# Designing a minibinder for a PadR domain protein

The target is a transcription regulator PadR N-terminal domain-containing protein from Bacillota.

Target sequence: MEKRKVIEHTGLLVLSLLAGEDMYGYQMIMELARRSDRTFDMKEGTLYPILHGLEKDGTVEAYMQEAPTGRTRKYYHLTKKGAERLRAEEAAWQTYAGAVNAVLRFGAGLSPA

Starting binder: SPRVAALIARLKALLDRATNPDDDPEMQELVDQLKAELGGNAAANEEFIDVMGDVFDYRAARH

Co-folded model of the target and the binder:
């Protein structure tokens, strides 16, 4: 999967990260890289505007919490509205990806290579 | 690594006194140097992870 297309769907990835646990911003960057075997290397400058928008529309909530190191961090929580949005966006992605794969498999099935 | 410790100390000092957008390019340069020094070990370096949490929060608060 091309990095550009995943970047265009960064909001979906952020919601998916938060579905399992609350995270702070840099934690999300590290976890995305870990889960994707470093295919996705999200930059801080890309992530924080997305989080601001999600917070503003009620998709996520932010709160301050002490990290294990004693430093206060801004954590994000996926709201009930956010979880519903995540489900909807996952379904839309699965439909789109399925259609793309169907076209590709048809072409691959006709190619001898 | 003494180089990594020095870069982290510089980044922390910058974070403590950063007051305007012109600090962001210097901050990014230090971050880039740290990532280059740590390579694949960045995800396992607790001090680096901690300071990057601060960098993220600083930048997010300014937007």
């Amino acid at each position: 999967m091309e990095k550009r297309k995943v970047i265009e769907h960064t909001g979906l990835l952020v919601l998916s990260l938060l579905a399992g646990e609350d995270m702070y911003g840099y934690q999300m960057i590290m976890e995305l890289a870990r889960r994707s075997d470093r295919t996705f290397d999200m930059k801080e400058g890309t992530l924080y505007p997305i989080l601001h928008g999600l917070e503003k529309d009620g998709t996520v909530e932010a709160y301050m919490q002490e990290a294990p190191t004693g430093r206060t961090r801004k954590y994000y929580h996926l709201t009930k509205k956010g979880a519903e949005r995540l489900r909807a966006e996952e379904a839309a992605w699965q439909t789109y990806a399925g259609a793309v794969n169907a076209v590709l498999r048809f072409g691959a099935g006709l190619s001898p290579a | 690594s003494p180089r990594v410790a020095a870069l982290i100390a510089r980044l922390k000092a910058l974070l403590d006194r950063a007051t305007n957008p012109d600090d962001d390019p210097e901050m990014q340069e230090l971050v880039d140097q740290l990532k280059a020094e740590l390579g694949g070990n960045a995800a396992a370096n607790e001090e680096f992870i901690d300071v990057m949490g601060d960098v993220f929060d600083y930048r997010a608060a300014r937007h």

Every structure and binding effect described here is a computed prediction, not a measurement.

## 1. What do M52I, G53Y and D57N do together?

In the binder's third helix, M52 rests against target Y26, G53 grazes target Y24, Y26 and R73, and D57 hydrogen-bonds to the target's K74 backbone. Predicted binding is sharply reduced, so the starting binder remains the template, the design that further changes build on. No reliable pose emerges. Tyrosine may be too large for glycine's spot, though any of the changes could contribute.

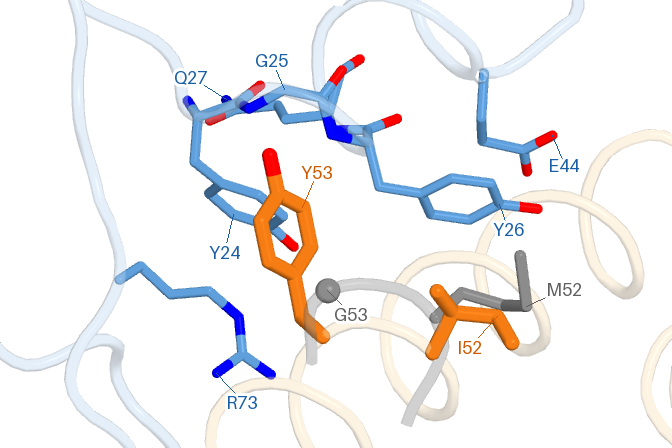
G53Y and M52I laid onto the template's pose near target Y24, Y26 and R73, with old side chains gray, new ones orange and target residues blue. Dashes in these pictures mark polar contacts in a single prediction; the description keeps to bonds found in a majority of the models.

## 2. How does the binder take F48L, F56L and R59Q?

Binder F56 nestles among target G25, I29, E44, L47, Y48 and L51, while binder F48 skims target Y26 and binder R59 leans on target Y48. This design badly underperforms in silico. Its placement is uncertain, and a plausible cause is that leucine cannot fill the space of the F56 ring.

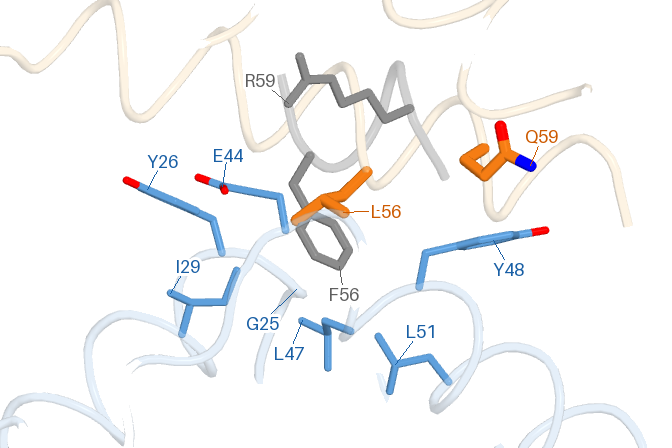
F56L and R59Q with target Y26, I29, E44, L47 and Y48.

## 3. What about I49L, R59K and A60L?

Binder I49 touches target M30, and binder R59 and A60 both lie against target Y48. The variant is predicted to bind more weakly. With no dependable pose, the loss cannot be traced to a particular change.

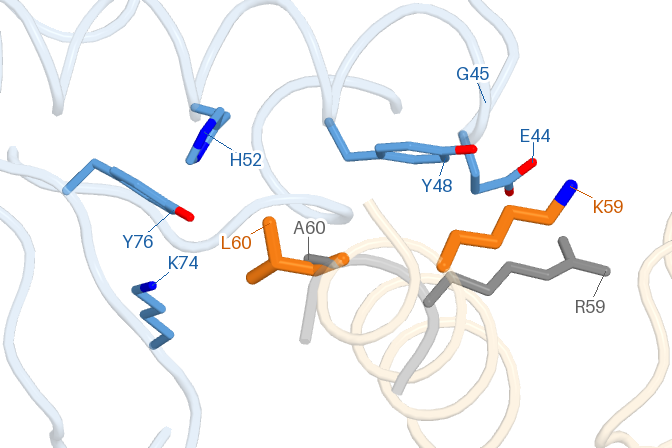
A60L and R59K near target E44, Y48 and K74.

## 4. What happens with G53L alone?

Binder G53, which has no side chain, only brushes target Y24, Y26 and R73. With leucine there, predicted binding drops steeply. The binder no longer settles into a convincing position, suggesting that the helix passes too close to the target here to admit a large side chain.

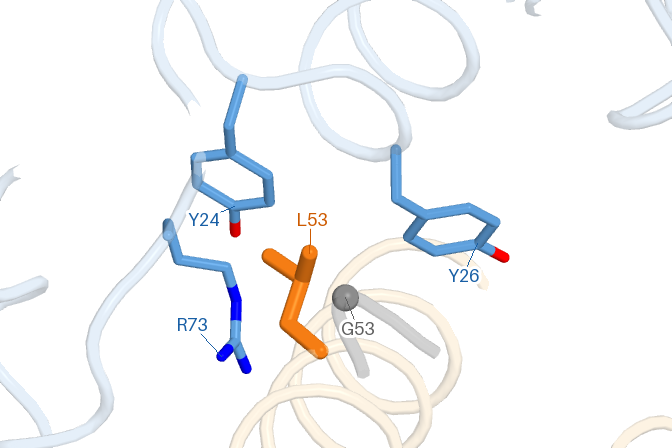
G53L laid onto the template's pose beside target Y24, Y26 and R73.

## 5. What does I49M do?

Binder I49, a branched hydrophobic residue, contacts only M30 on the target. The methionine version is predicted to bind much more tightly and becomes the template.

M49 keeps M30, reaches target Y26 and makes a backbone hydrogen bond with target Y24. Elsewhere, binder F48 closes on target Y26, binder D54 lies against target R71, and D16 in the binder's first helix forms a salt bridge with that arginine. The longer, more flexible side chain probably lets the whole binder seat better.

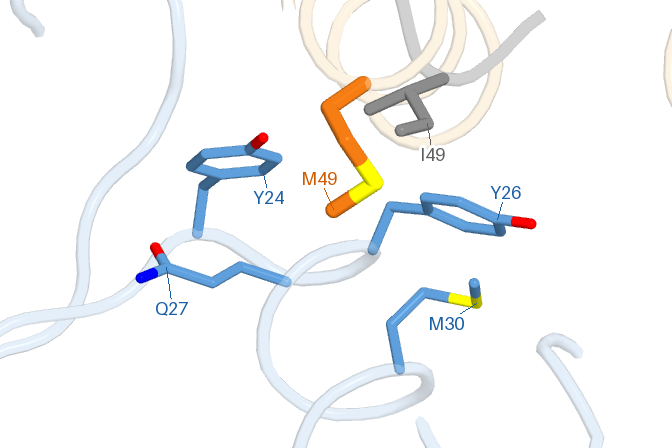
I49M among target Y24, Y26 and M30.

## 6. How do D16L, A43Y and R59H fare?

In the new template, binder D16 pairs with target R71, and A43, in a binder loop, grazes target M30. Binder R59 forms a salt bridge with target E44 and rests on target Y48. Predicted binding is greatly reduced.

Binder Y43 reaches target M30 and R34, but L16 loses its hold and H59 merely touches E44. The bond from binder D57 to target K74 also disappears. Giving up both original salt bridges may outweigh the gains, which include a new one from binder D50 to target R71.

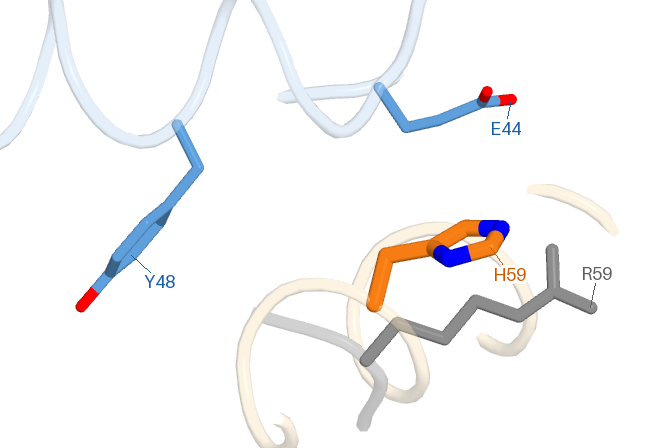
R59H beside target E44 and Y48.

## 7. What comes of D54L, F56N and H63Y?

Binder D54 hydrogen-bonds to target T69, touches R71 and pairs with R73. Binder F56 fills its pocket, now including target Y26, and H63 at the binder's tip meets target Y48. The design falls far short of the template in silico, and its pose is unresolved. Putting a greasy residue beside arginines and a polar one in a largely hydrophobic pocket could each be costly.

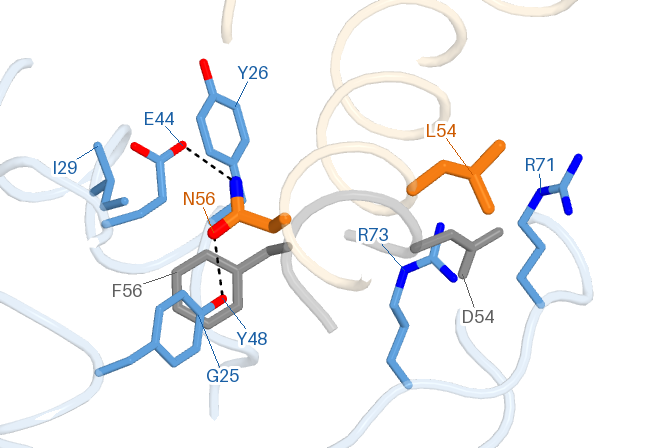
F56N and D54L with target Y26, I29, Y48, R71 and R73.

## 8. And F56N with K12N and L15E?

Binder K12 and L15, in the first helix, make glancing contact with target R71, and K12 also with T69. Binder F56 occupies the pocket around target I29 and L47. Binding is predicted to be much weaker, with no trustworthy pose. Every design that replaces F56 has fared this way, which points to the ring, although it is never changed alone.

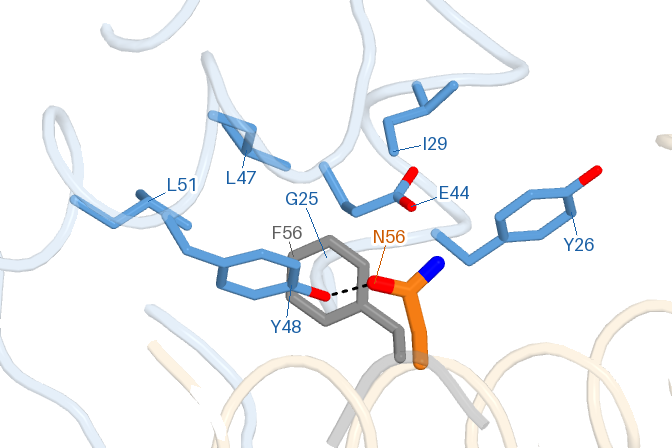
F56N amid target G25, Y26, I29, L47 and Y48.

## 9. What is the effect of A60D?

Binder A60 sets its methyl group against target Y48. The aspartate version underperforms in silico. D60 keeps Y48 and adds a salt bridge to target K74 and a hydrogen bond to target Y76. However, binder D16 loses its salt bridge to target R71, and D54 stops packing against that arginine. The local gain may shift the binder at the expense of contacts farther away.

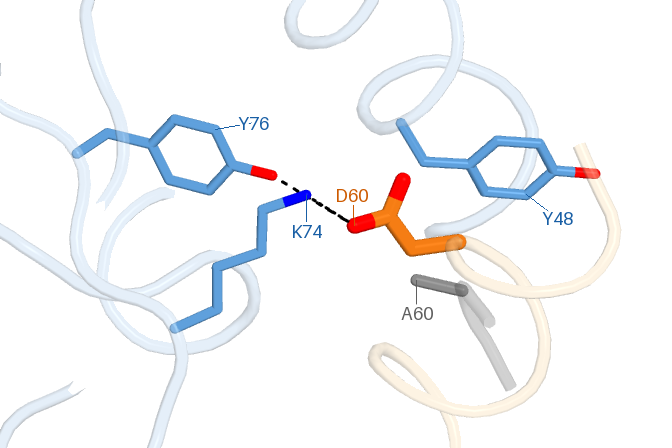
A60D with target Y48, K74 and Y76.

## 10. Where do P25R, M49I and H63Q lead?

Binder P25, in the second helix, has no lasting target contact. Binder M49 engages target Y24, Y26 and M30, and binder H63 touches target Y48. Predicted binding is reduced.

Neither R25 nor Q63 holds on to the target. I49 retains only M30, and binder F48 slips off target Y26. This reverses gains from design 5, making the return to isoleucine the likeliest cause.

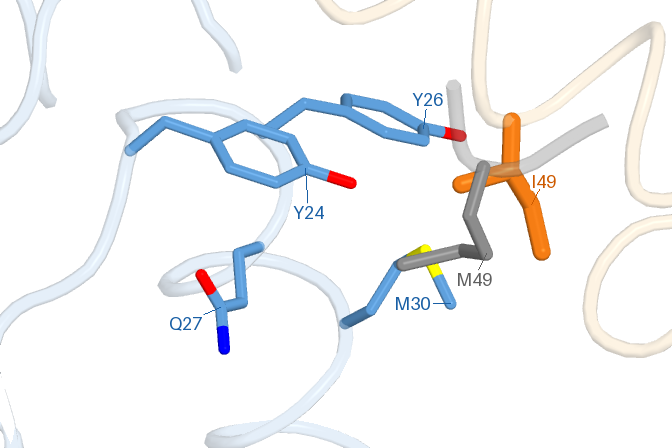
M49I near target Y24, Y26 and M30.

## 11. Does D50E make a difference?

Binder D50 lies against the target's P68–T69 loop and holds R73 through a salt bridge and a backbone hydrogen bond. Predicted binding is essentially unchanged, and the template keeps D50. Glutamate gives up the loop contacts but preserves both links to R73, which may matter more.

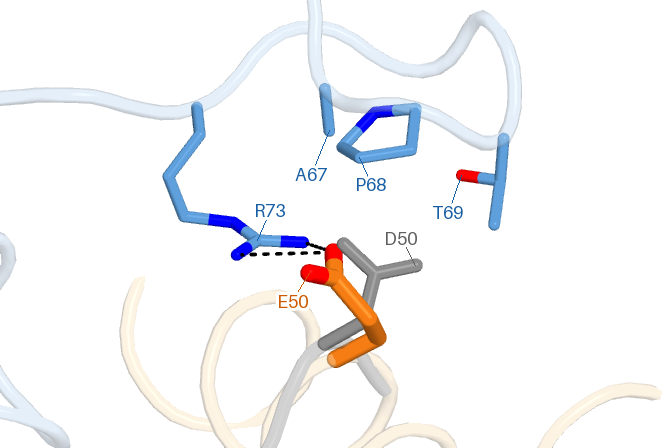
D50E beside target P68, T69 and R73.

## 12. What follows from K12N, D50Q and H63Q?

Binder K12 skims target T69 and R71, binder D50 contacts target P68, T69 and R73, and binder H63 rests on target Y48. This design outperforms the template in silico and replaces it, carrying all three changes forward.

N12 hydrogen-bonds to R71, including through backbone. Q50 trades the R73 salt bridge for a hydrogen bond while keeping the backbone bond and P68, and Q63 stays on Y48. Binder L15 also settles against target R71, and binder D54 against T69. Removing a lysine near an arginine might ease repulsion, but no change is tested alone, and K12N and H63Q each appeared earlier in weaker designs.

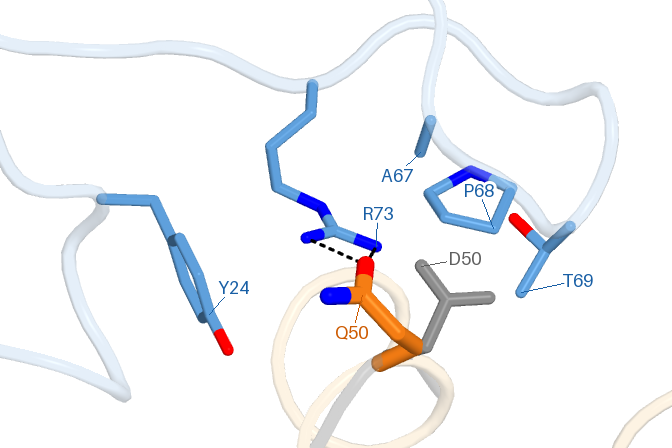
D50Q with target P68, T69 and R73.

## 13. How about D54S, A60D and Q63K?

Binder D54 now forms salt bridges with both target R71 and R73 and hydrogen-bonds to T69. Binder A60 and Q63 touch target Y48. The result is a large fall in predicted binding.

S54 keeps only a hydrogen bond to R73, and binder L15 leaves target R71. D60 adds a hydrogen bond to target H52, which K63 just grazes. The lost salt bridges probably hurt, though A60D was also unfavorable alone.

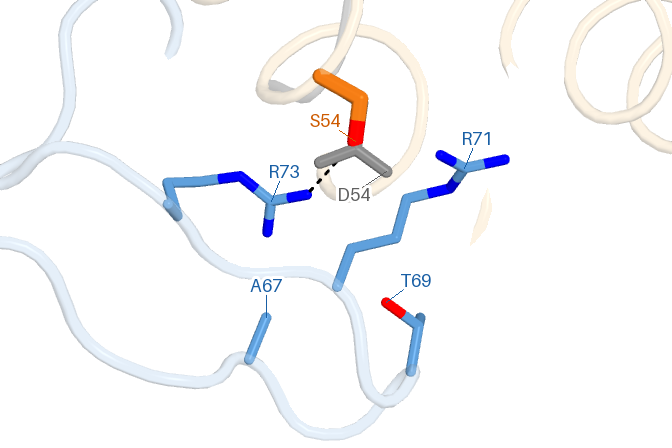
D54S near target T69, R71 and R73.

## 14. What does Q50N change?

Binder Q50 touches target P68 and hydrogen-bonds to R73 through both side chain and backbone. Shortened by one carbon, the design is predicted to bind far more weakly.

N50 turns toward target T69 and R71, losing P68 and keeping only the backbone bond to R73. Aspartate, glutamate and glutamine all make a second link to R73. Asparagine may lack both the charge and the reach to do so.

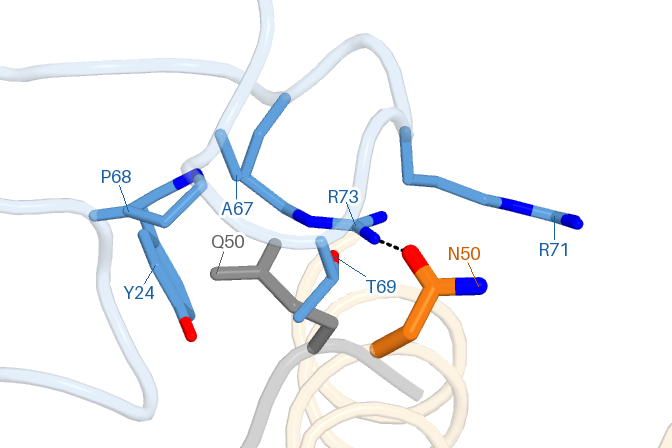
Q50N among target P68, T69, R71 and R73.

## 15. How does G53A compare?

Binder G53 lightly touches target Y24, Y26 and R73. Adding just a methyl group makes the design underperform heavily in silico. A53 presses against Y24 and R73, and binder F56 gains target L51, but binder M49 loses its backbone bond to Y24. As with leucine and tyrosine, the side chain likely obstructs the helix's close approach.

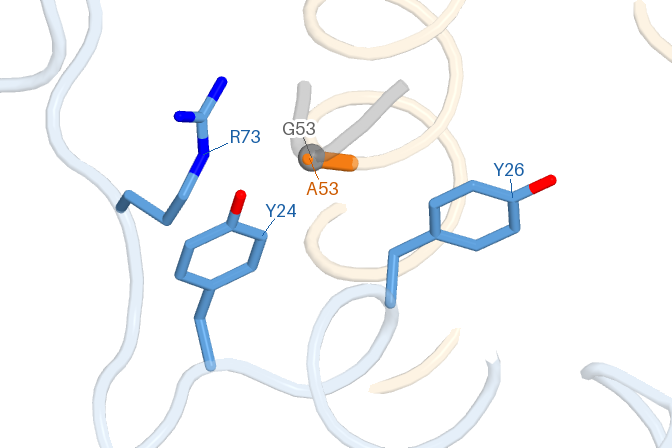
G53A beside target Y24, Y26 and R73.

## 16. Does V51A matter?

Binder V51 has only marginal contact with target T69. Predicted binding stays about level, and the template is retained. A51 makes no lasting contact and binder D54 packs less against T69, so this valine seems to contribute little.

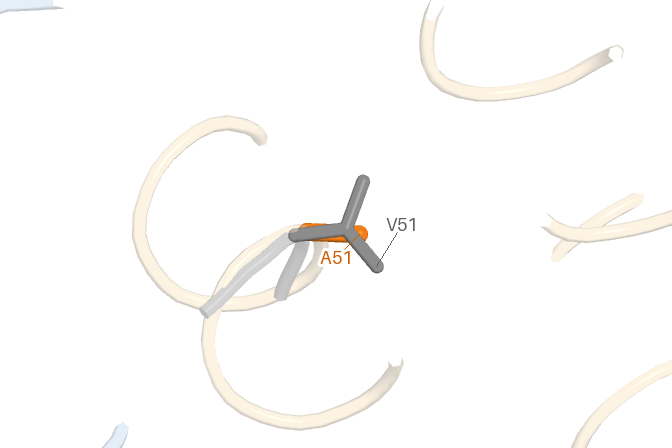
V51A, with no target residue close enough to be drawn.

## 17. What do A43V, D54E and D57A bring?

Binder A43 brushes target M30, D54 holds target T69, R71 and R73, and D57 bonds to the target's K74 backbone. Predicted binding is severely reduced, and the pose cannot be trusted. Alanine cannot make D57's side-chain hydrogen bond, and glutamate may be too long at 54, but their effects cannot be separated.

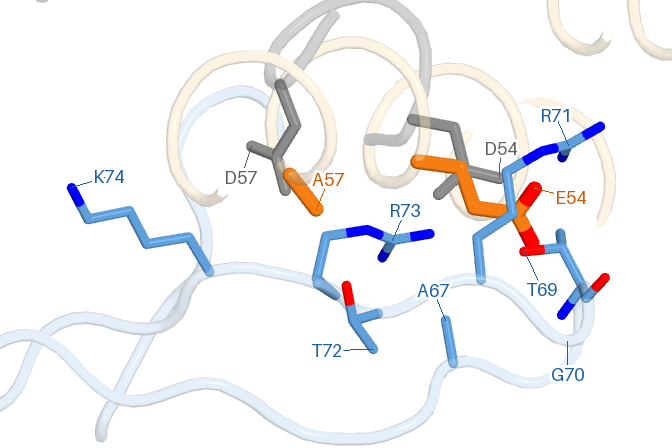
D54E and D57A laid onto the template's pose near target T69, R71, R73 and K74.

## What this target wants from a binder

Design 12 is the best overall, combining I49M with K12N, D50Q and H63Q. It has a confidently modelled interface and is predicted to bind much more tightly than the starting binder.

Final binder: SPRVAALIARLNALLDRATNPDDDPEMQELVDQLKAELGGNAAANEEFMQVMGDVFDYRAARQ

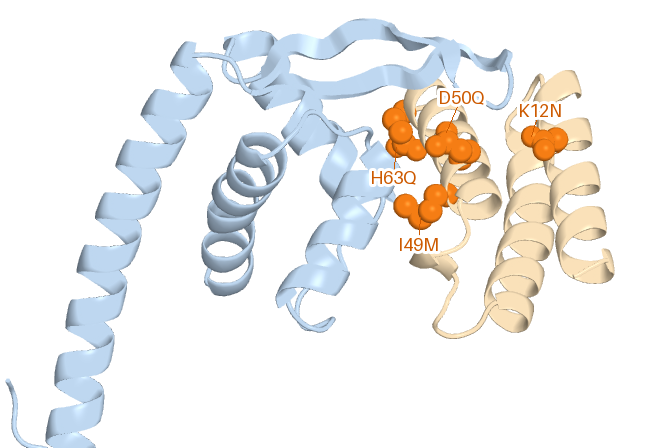
The final complex, with the target pale blue, the binder pale orange and side chains that differ from the start as orange spheres.

The binder's third helix carries most of the interface. The predictions favor flexible methionine at 49 against target Y26 and M30, glycine at 53, and phenylalanine at 56 in the pocket around target I29, L47 and Y48. Binder F48 and M52 add packing against target Y26.

Around target R71 and R73, the predictions favor acidic or hydrogen-bonding partners: binder N12, D16, D54 and a residue at 50 that links twice to R73, as glutamine does. Binder D57 holds the target's K74 backbone, R59 pairs with target E44, and small A60 suits target Y48. Many of these preferences rest on grouped changes.

The clearest things to avoid, judging by the single-change predictions, are a side chain at 53, isoleucine at 49, asparagine at 50 and aspartate at 60, even where the substitution adds contacts of its own.